A tyrosine sat on one strand of our target, a lipocalin-like domain-containing protein from Tenacibaculum, offering an aromatic ring in a site otherwise rich in acidic and polar side chains. Facing it was an 87-residue minibinder.

Here was the target: MIGCSSNDDIDNNSVSIIGEWTLKAKFSSDGTDKNIDVCEQRSNITYKSNNTFDSNYFRTINGDCTLEDQDQNIEYKVEGNILEITYSYTRNGQTIIDVKKNKIKFPNNNTLETYEINQNGTTDSFPGDVWTKKE

And here was the starting design: PSRLFKIRLKDFVPVVEETLEDPNLKEVSVEIIDPEHGVKKKVILKYNKKTDTVVVQLEVEQGDKKKILVDEMKKEELKELLKELKQ

This is the structural model for those sequences.
Amino acid sequence: MIGCSSNDDIDNNSVSIIGEWTLKAKFSSDGTDKNIDVCEQRSNITYKSNNTFDSNYFRTINGDCTLEDQDQNIEYKVEGNILEITYSYTRNGQTIIDVKKNKIKFPNNNTLETYEINQNGTTDSFPGDVWTKKE
Amino acid sequence: PSRLFKIRLKDFVPVVEETLEDPNLKEVSVEIIDPEHGVKKKVILKYNKKTDTVVVQLEVEQGDKKKILVDEMKKEELKELLKELKQ
């Protein structure tokens, strides 16, 4: 006589995108390592539980490590393995909305890979960006 | 410069052109406000006389959303870019 029992002790290895991530590596579409320097590795993204993110992208410009691209409170959502980012900006009094989609993978609990989804719907075979969880 | 950088710079073409004609060019900050939509746009130019280069910083803020873009180019390259954007 075998009874069926319900319990919730199932080991959950799922990883959330929420948190702070630092840029570890970038690759070309053919898998070639772009060998980003220490300055670019300062780049970071924080995905917040309110469905917005903040990001800081650094690059060496004229010998100085410069914050070249920064976003604050940009809307995102994750549906399955698809990260969708909605940019909005105003030009000449008109609001323009631009939506970008990436596939994401978590090879382990502390690594996030993002894959560009091309205009024809195909996904690159190599991650464009590889991120490491901070703390 | 990126496509988005060019789009943002286009909002400032007349004022950046005037600024680049100033023989005493150093650092200039110009802000455009759209109070109806709560948008604040800003360009900051920093000129380096030794290298004849300009650092161009573009900011857009709306509500709690903000984006900053930065690039650097020769002064003459910026002048050529501005001519291209006037269309």

Every structure and outcome that follows came from a computer prediction, and none was measured at the bench.

At the outset, the binder's fourth strand paired with a target strand, its Lys66, Ile68 and Val70 making backbone hydrogen bonds to the target's Gln72, Gln70 and Glu68. The binder's Arg8 rested on that tyrosine, Tyr89. Each variant was built on the current lead, initially this design, and compared with it.

We began with H37L, which scored below the starting design. The binder's His37, in a loop, had only grazed target Gly93, and with leucine the complex could not be modelled reliably. So faint a contact did little to explain the loss.

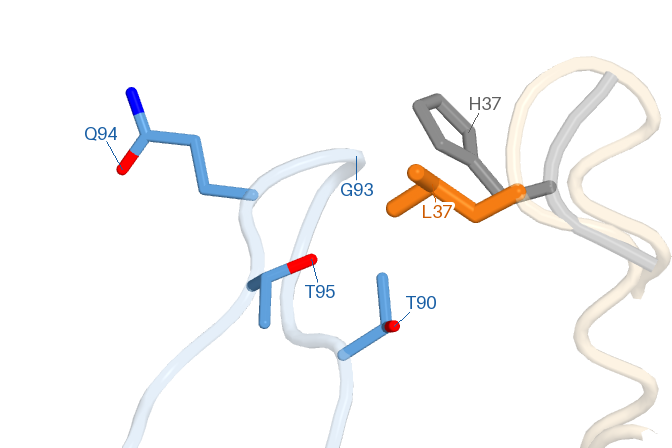
H37L is shown near target Thr90, Gly93, Gln94 and Thr95, with the old side chain gray, the new one orange and the target's residues blue. Each close-up shows one of several predicted models, with close polar atoms joined by dashes; only those that persist from model to model count as bonds in the text.

Q62L, on the third strand, was expected to be a weaker binder. The glutamine had hydrogen-bonded to target Thr90, which a leucine side chain cannot do. That may be why no convincing binding arrangement emerged.

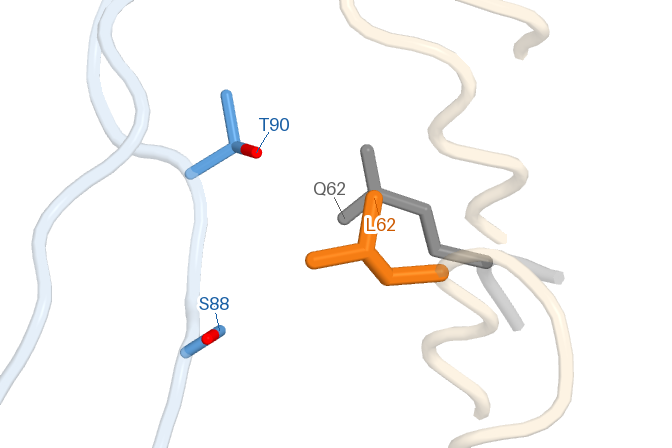
Q62L is shown beside target Ser88 and Thr90.

The pair K10R and K67E scored far below the current lead and left the binder's placement uncertain. Its Lys10, on the first helix, had merely brushed target Arg91, whereas its Lys67 had formed salt bridges with target Asp69 and Asp71. An acid facing those acids plausibly caused repulsion, though neither substitution was tested alone.

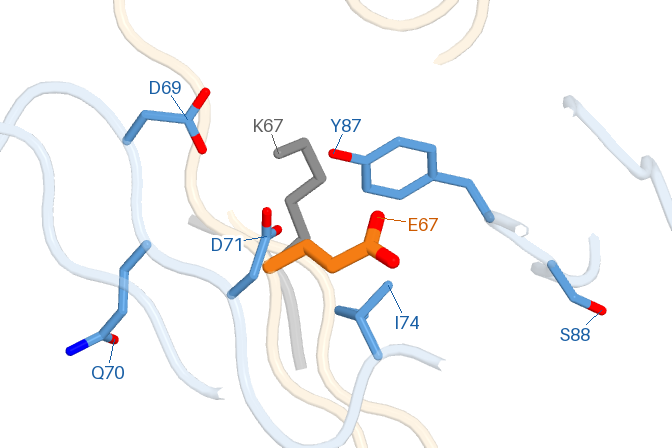
K67E is shown with target Asp69, Asp71, Tyr87 and their neighbours.

With K41L and V70I, the expectation was a much weaker binder. The binder's Lys41, on the second strand, had no consistent partner, while its Val70 lay against target Glu68. Extra bulk might have disturbed the strand pairing, but there was no dependable model, and either substitution could have been responsible.

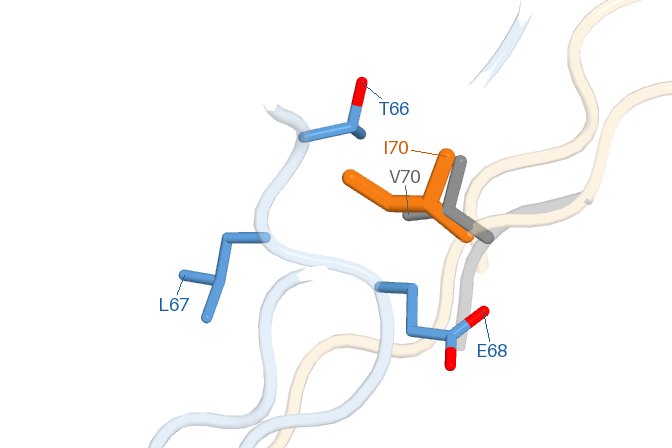
V70I, laid onto the earlier design's pose, is shown with target Thr66, Leu67 and Glu68.

D34Q, on the first strand, scored below the current lead. The aspartate had made no lasting contact with the target, and the variant could not be placed with confidence, so the contacts offered no explanation.

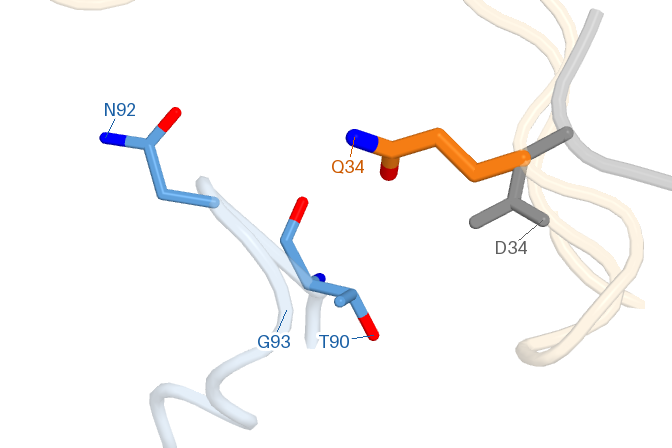
D34Q is shown near target Thr90, Asn92 and Gly93.

H37K was expected to bind more weakly. The histidine's light touch on target Gly93 gave way to an uncertain complex. Since both a greasy and a charged replacement had fared worse, this loop may have preferred the histidine's shape.

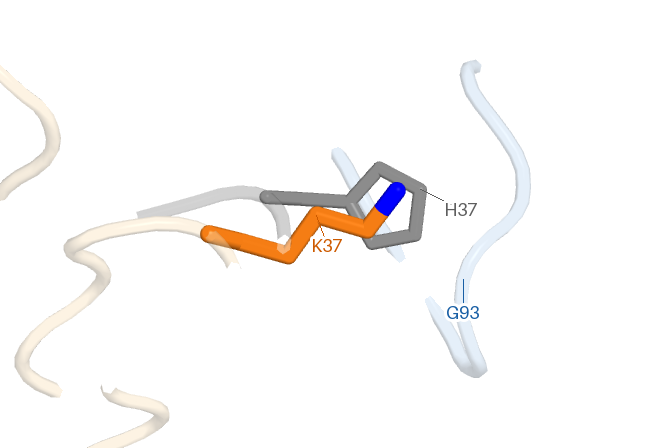
H37K is shown beside target Gly93.

Together, K65E and L69I scored far below the current lead, with no trustworthy fit to the target. On the binder's fourth strand, Lys65 had skimmed target Gln72, Asn73, Glu75 and Ser88, and Leu69 had leaned on target Asp69. Negative charge near the target's Glu75, the altered branching of isoleucine, or both could have hurt.

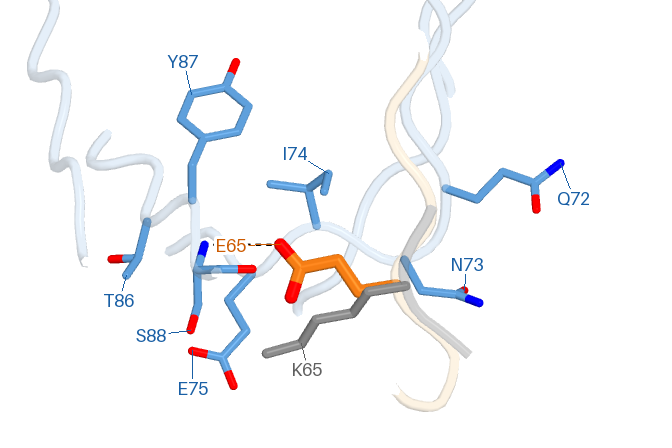
K65E is shown with target residues including Gln72, Asn73, Glu75 and Ser88.

Next came R8M and Q62E, which scored far above the current lead. The binder's Met8 lay on target Tyr89, as the arginine had. Its Glu62 kept the hydrogen bond to target Thr90, added one to that residue's backbone, and pressed against both Thr90 and Tyr89. The binder's first helix also engaged more fully: Ile7 met the tyrosine, and Asp11 hydrogen-bonded to it while resting against target Arg91.

Methionine plausibly gave the ring a flexible, nonpolar neighbour, and a carboxylate is a good acceptor for a backbone amide, but the credit could not be divided. Both substitutions were carried forward.

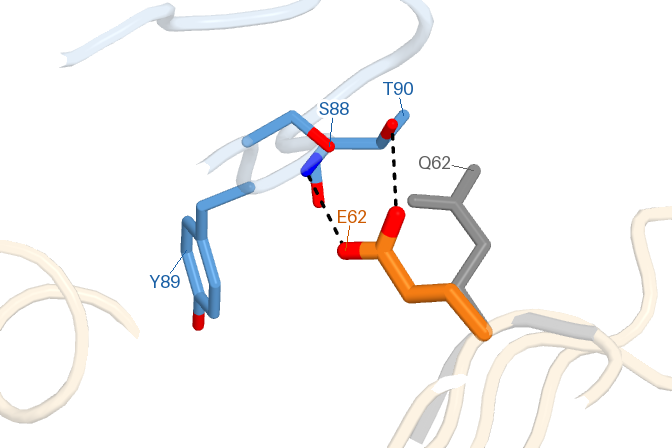
Q62E is shown with target Ser88, Tyr89 and Thr90.

D11Y with E62F was expected to be a much weaker binder than this new lead. The binder's Asp11 had supplied a salt bridge to target Arg91 as well as its bond to Tyr89, and its Glu62 had held target Thr90. Bulky rings probably could not reproduce that polar network, and the predicted complex became unreliable.

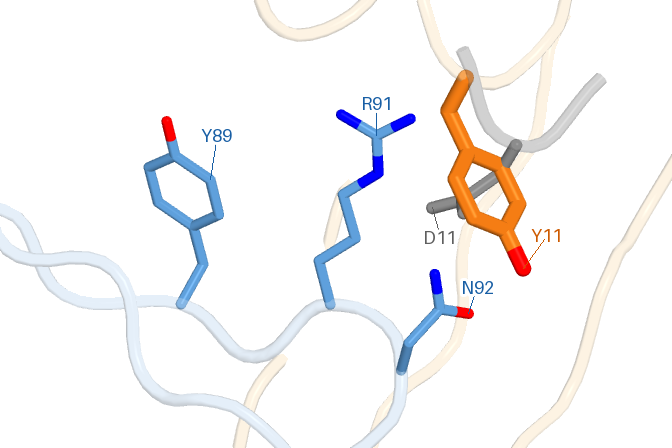
D11Y is shown with target Tyr89, Arg91 and Asn92.

E72Y, on the fourth strand, scored about level with the current lead and was not kept. Tyrosine preserved the contact with target Ile61 but gave up the hydrogen bond to target Asn62, suggesting that this bond contributed little.

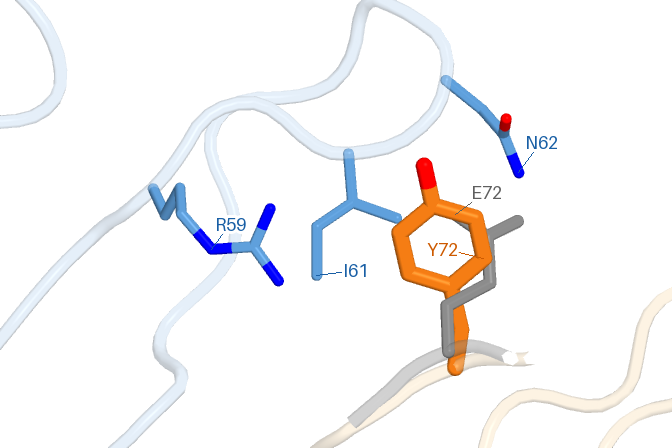
E72Y is shown with target Arg59, Ile61 and Asn62.

The variant carrying D11M and D64N scored below the current lead. In the binder's loop, Asn64 met target Asn73 just as the aspartate had. Its Met11 touched target Tyr89 and Arg91 but made neither the hydrogen bond nor the salt bridge, and its Met8 and Lys41 left the tyrosine. Those losses pointed toward position 11, although the paired substitutions left room for doubt.

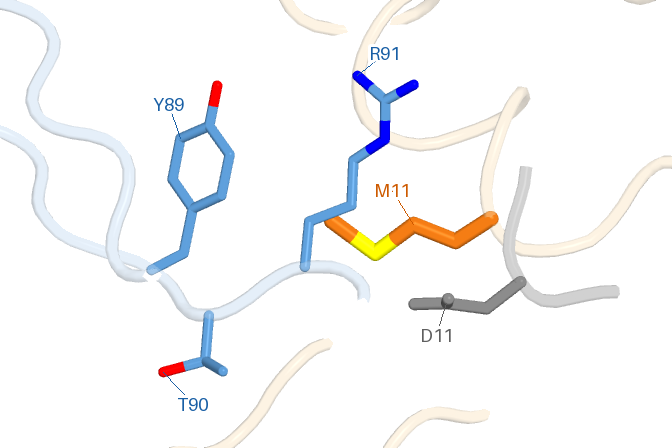
D11M is shown with target Tyr89, Thr90 and Arg91.

For M8L, a weaker binder was expected. Methionine had reached target Tyr89, but leucine found no stable contact, and the binder's Ile7, Asp11 and Lys41 lost interactions with the ring too. The longer, unbranched side chain seemed to help hold this cluster together.

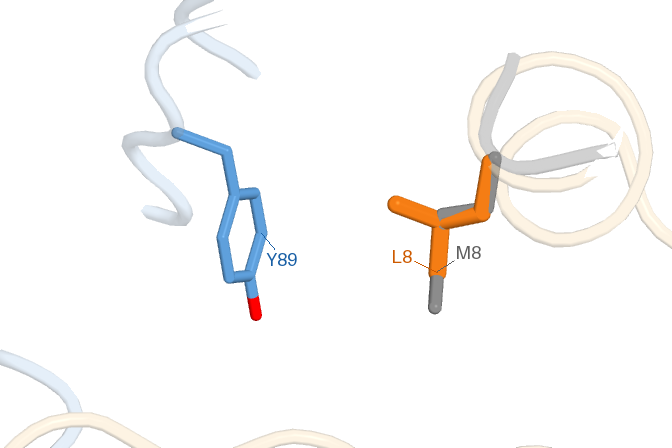
M8L is shown beside target Tyr89.

I7M scored much the same as the current lead, so isoleucine stayed. Both side chains nestled against target Tyr89 and Ile96, and either apparently supplied enough nonpolar surface.

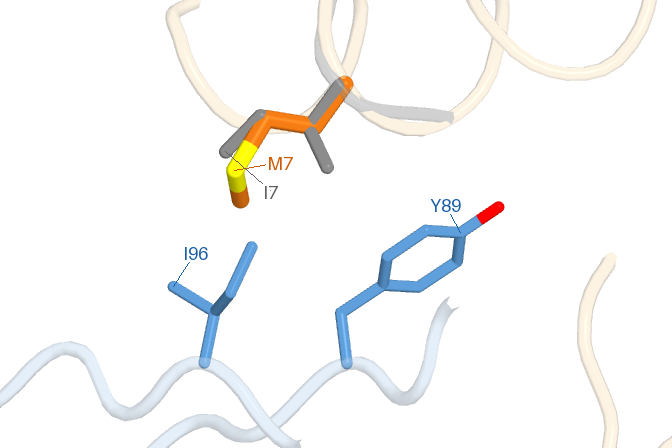
I7M is shown with target Tyr89 and Ile96.

L69F came in below the current lead. Leucine had sat against target Asp69, whereas phenylalanine only glanced off it and neighbouring Glu68. New contacts appeared with target Tyr87 and Ser88, but the binder's Asp11 and Lys41 lost their hold on target Tyr89. Perhaps the larger ring shifted how the binder sat.

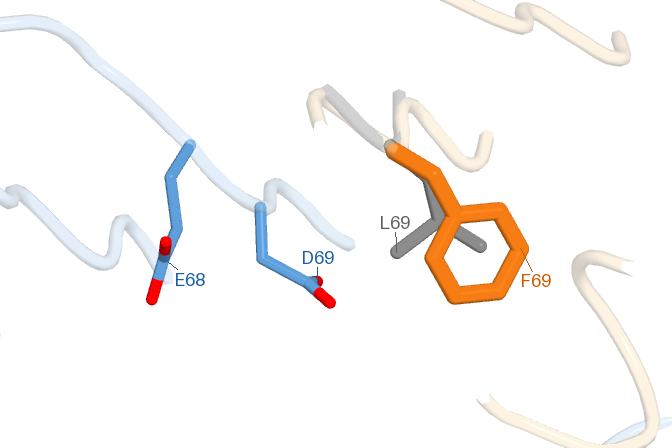
L69F is shown with target Glu68 and Asp69.

Combining I7F and K66R was expected to weaken binding. The binder's Arg66 paired with target Gln72 as the lysine had. Its Phe7 kept target Ile96 but traded Tyr89 for Arg91, while its Met8, Asp11 and Lys41 also lost interactions with the tyrosine. Crowding by phenylalanine was a reasonable guess, though it was never tried alone.

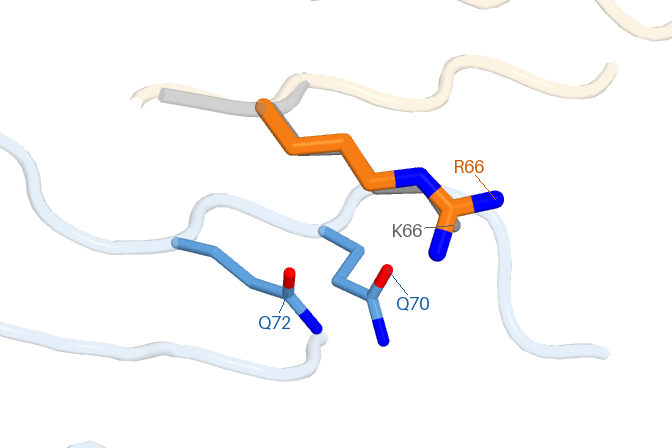
K66R is shown with target Gln70 and Gln72.

I68N scored below the current lead. The backbone hydrogen bond to target Gln70 survived, but the packing against that residue disappeared. Asparagine, being polar and less inclined to form strands, probably made a poorer cover for the glutamine's carbon chain.

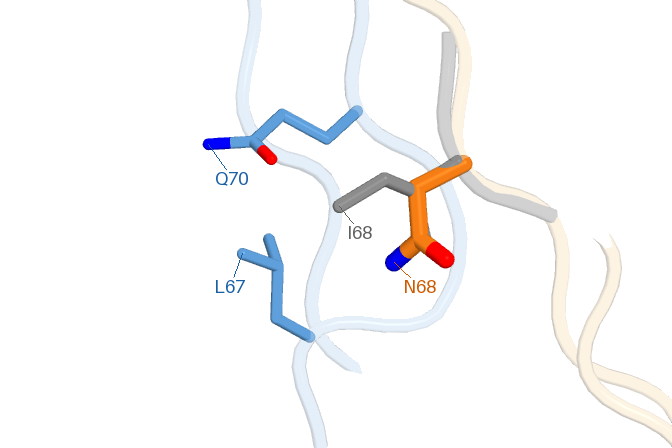
I68N is shown with target Leu67 and Gln70.

I68L was expected to be a stronger binder, and it became the current lead. Leucine kept both the backbone bond and the packing with target Gln70, so the contacts alone did not explain the gain. Taken with the asparagine result, it suggested that a nonpolar side chain suited this spot and that leucine's shape fitted more comfortably.

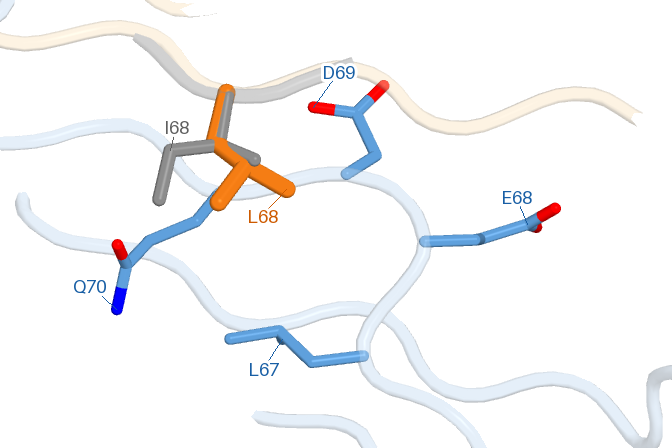
I68L is shown with target Leu67, Glu68, Asp69 and Gln70.

D71S, also on the fourth strand, scored on a par with the current lead and was set aside. Serine gave up the aspartate's salt bridge to target Arg59 and found no regular partner, so that charge pair appeared dispensable.

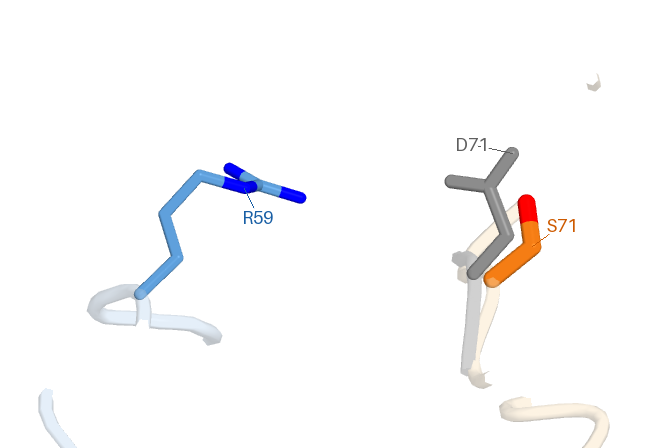
D71S is shown beside target Arg59.

The best design overall therefore carried R8M, Q62E and I68L. It scored far above the starting design, and its interface was predicted with confidence.

This was its sequence: PSRLFKIMLKDFVPVVEETLEDPNLKEVSVEIIDPEHGVKKKVILKYNKKTDTVVVQLEVEEGDKKKLLVDEMKKEELKELLKELKQ

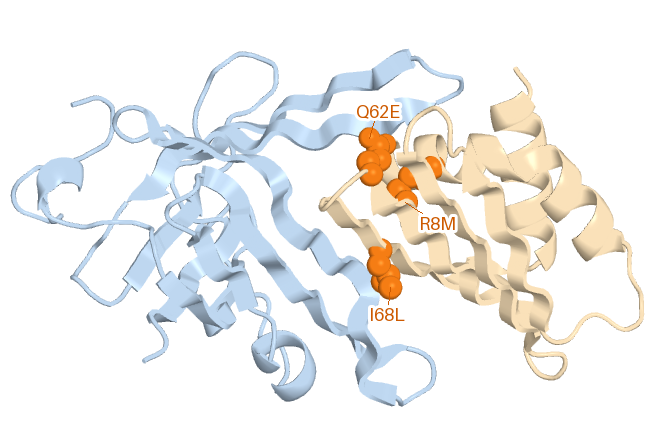
The whole final complex is shown with the target pale blue, the binder pale orange and the side chains that differ from the start as orange spheres.

So what did this target want? Around its Tyr89, Thr90 and Arg91, the predictions favored nonpolar contact combined with well-placed acids. On the binder, that meant methionine at 8, isoleucine or methionine at 7, aspartate at 11 and glutamate at 62, with Lys41 alongside. They also favored a binder strand paired with the target's through positions 66, 68 and 70, with leucine at 68 and lysine at 67 facing the target's two aspartates. The binder's positions 71 and 72 were more forgiving.

The predictions argued against replacing the binder's His37 or Asp34, and against leucine at 8 or 62, asparagine at 68 and phenylalanine at 69. Less certainly, because these came in paired substitutions, they disfavored acids at 65 or 67, aromatic rings at 7, 11 or 62, and K41L combined with V70I.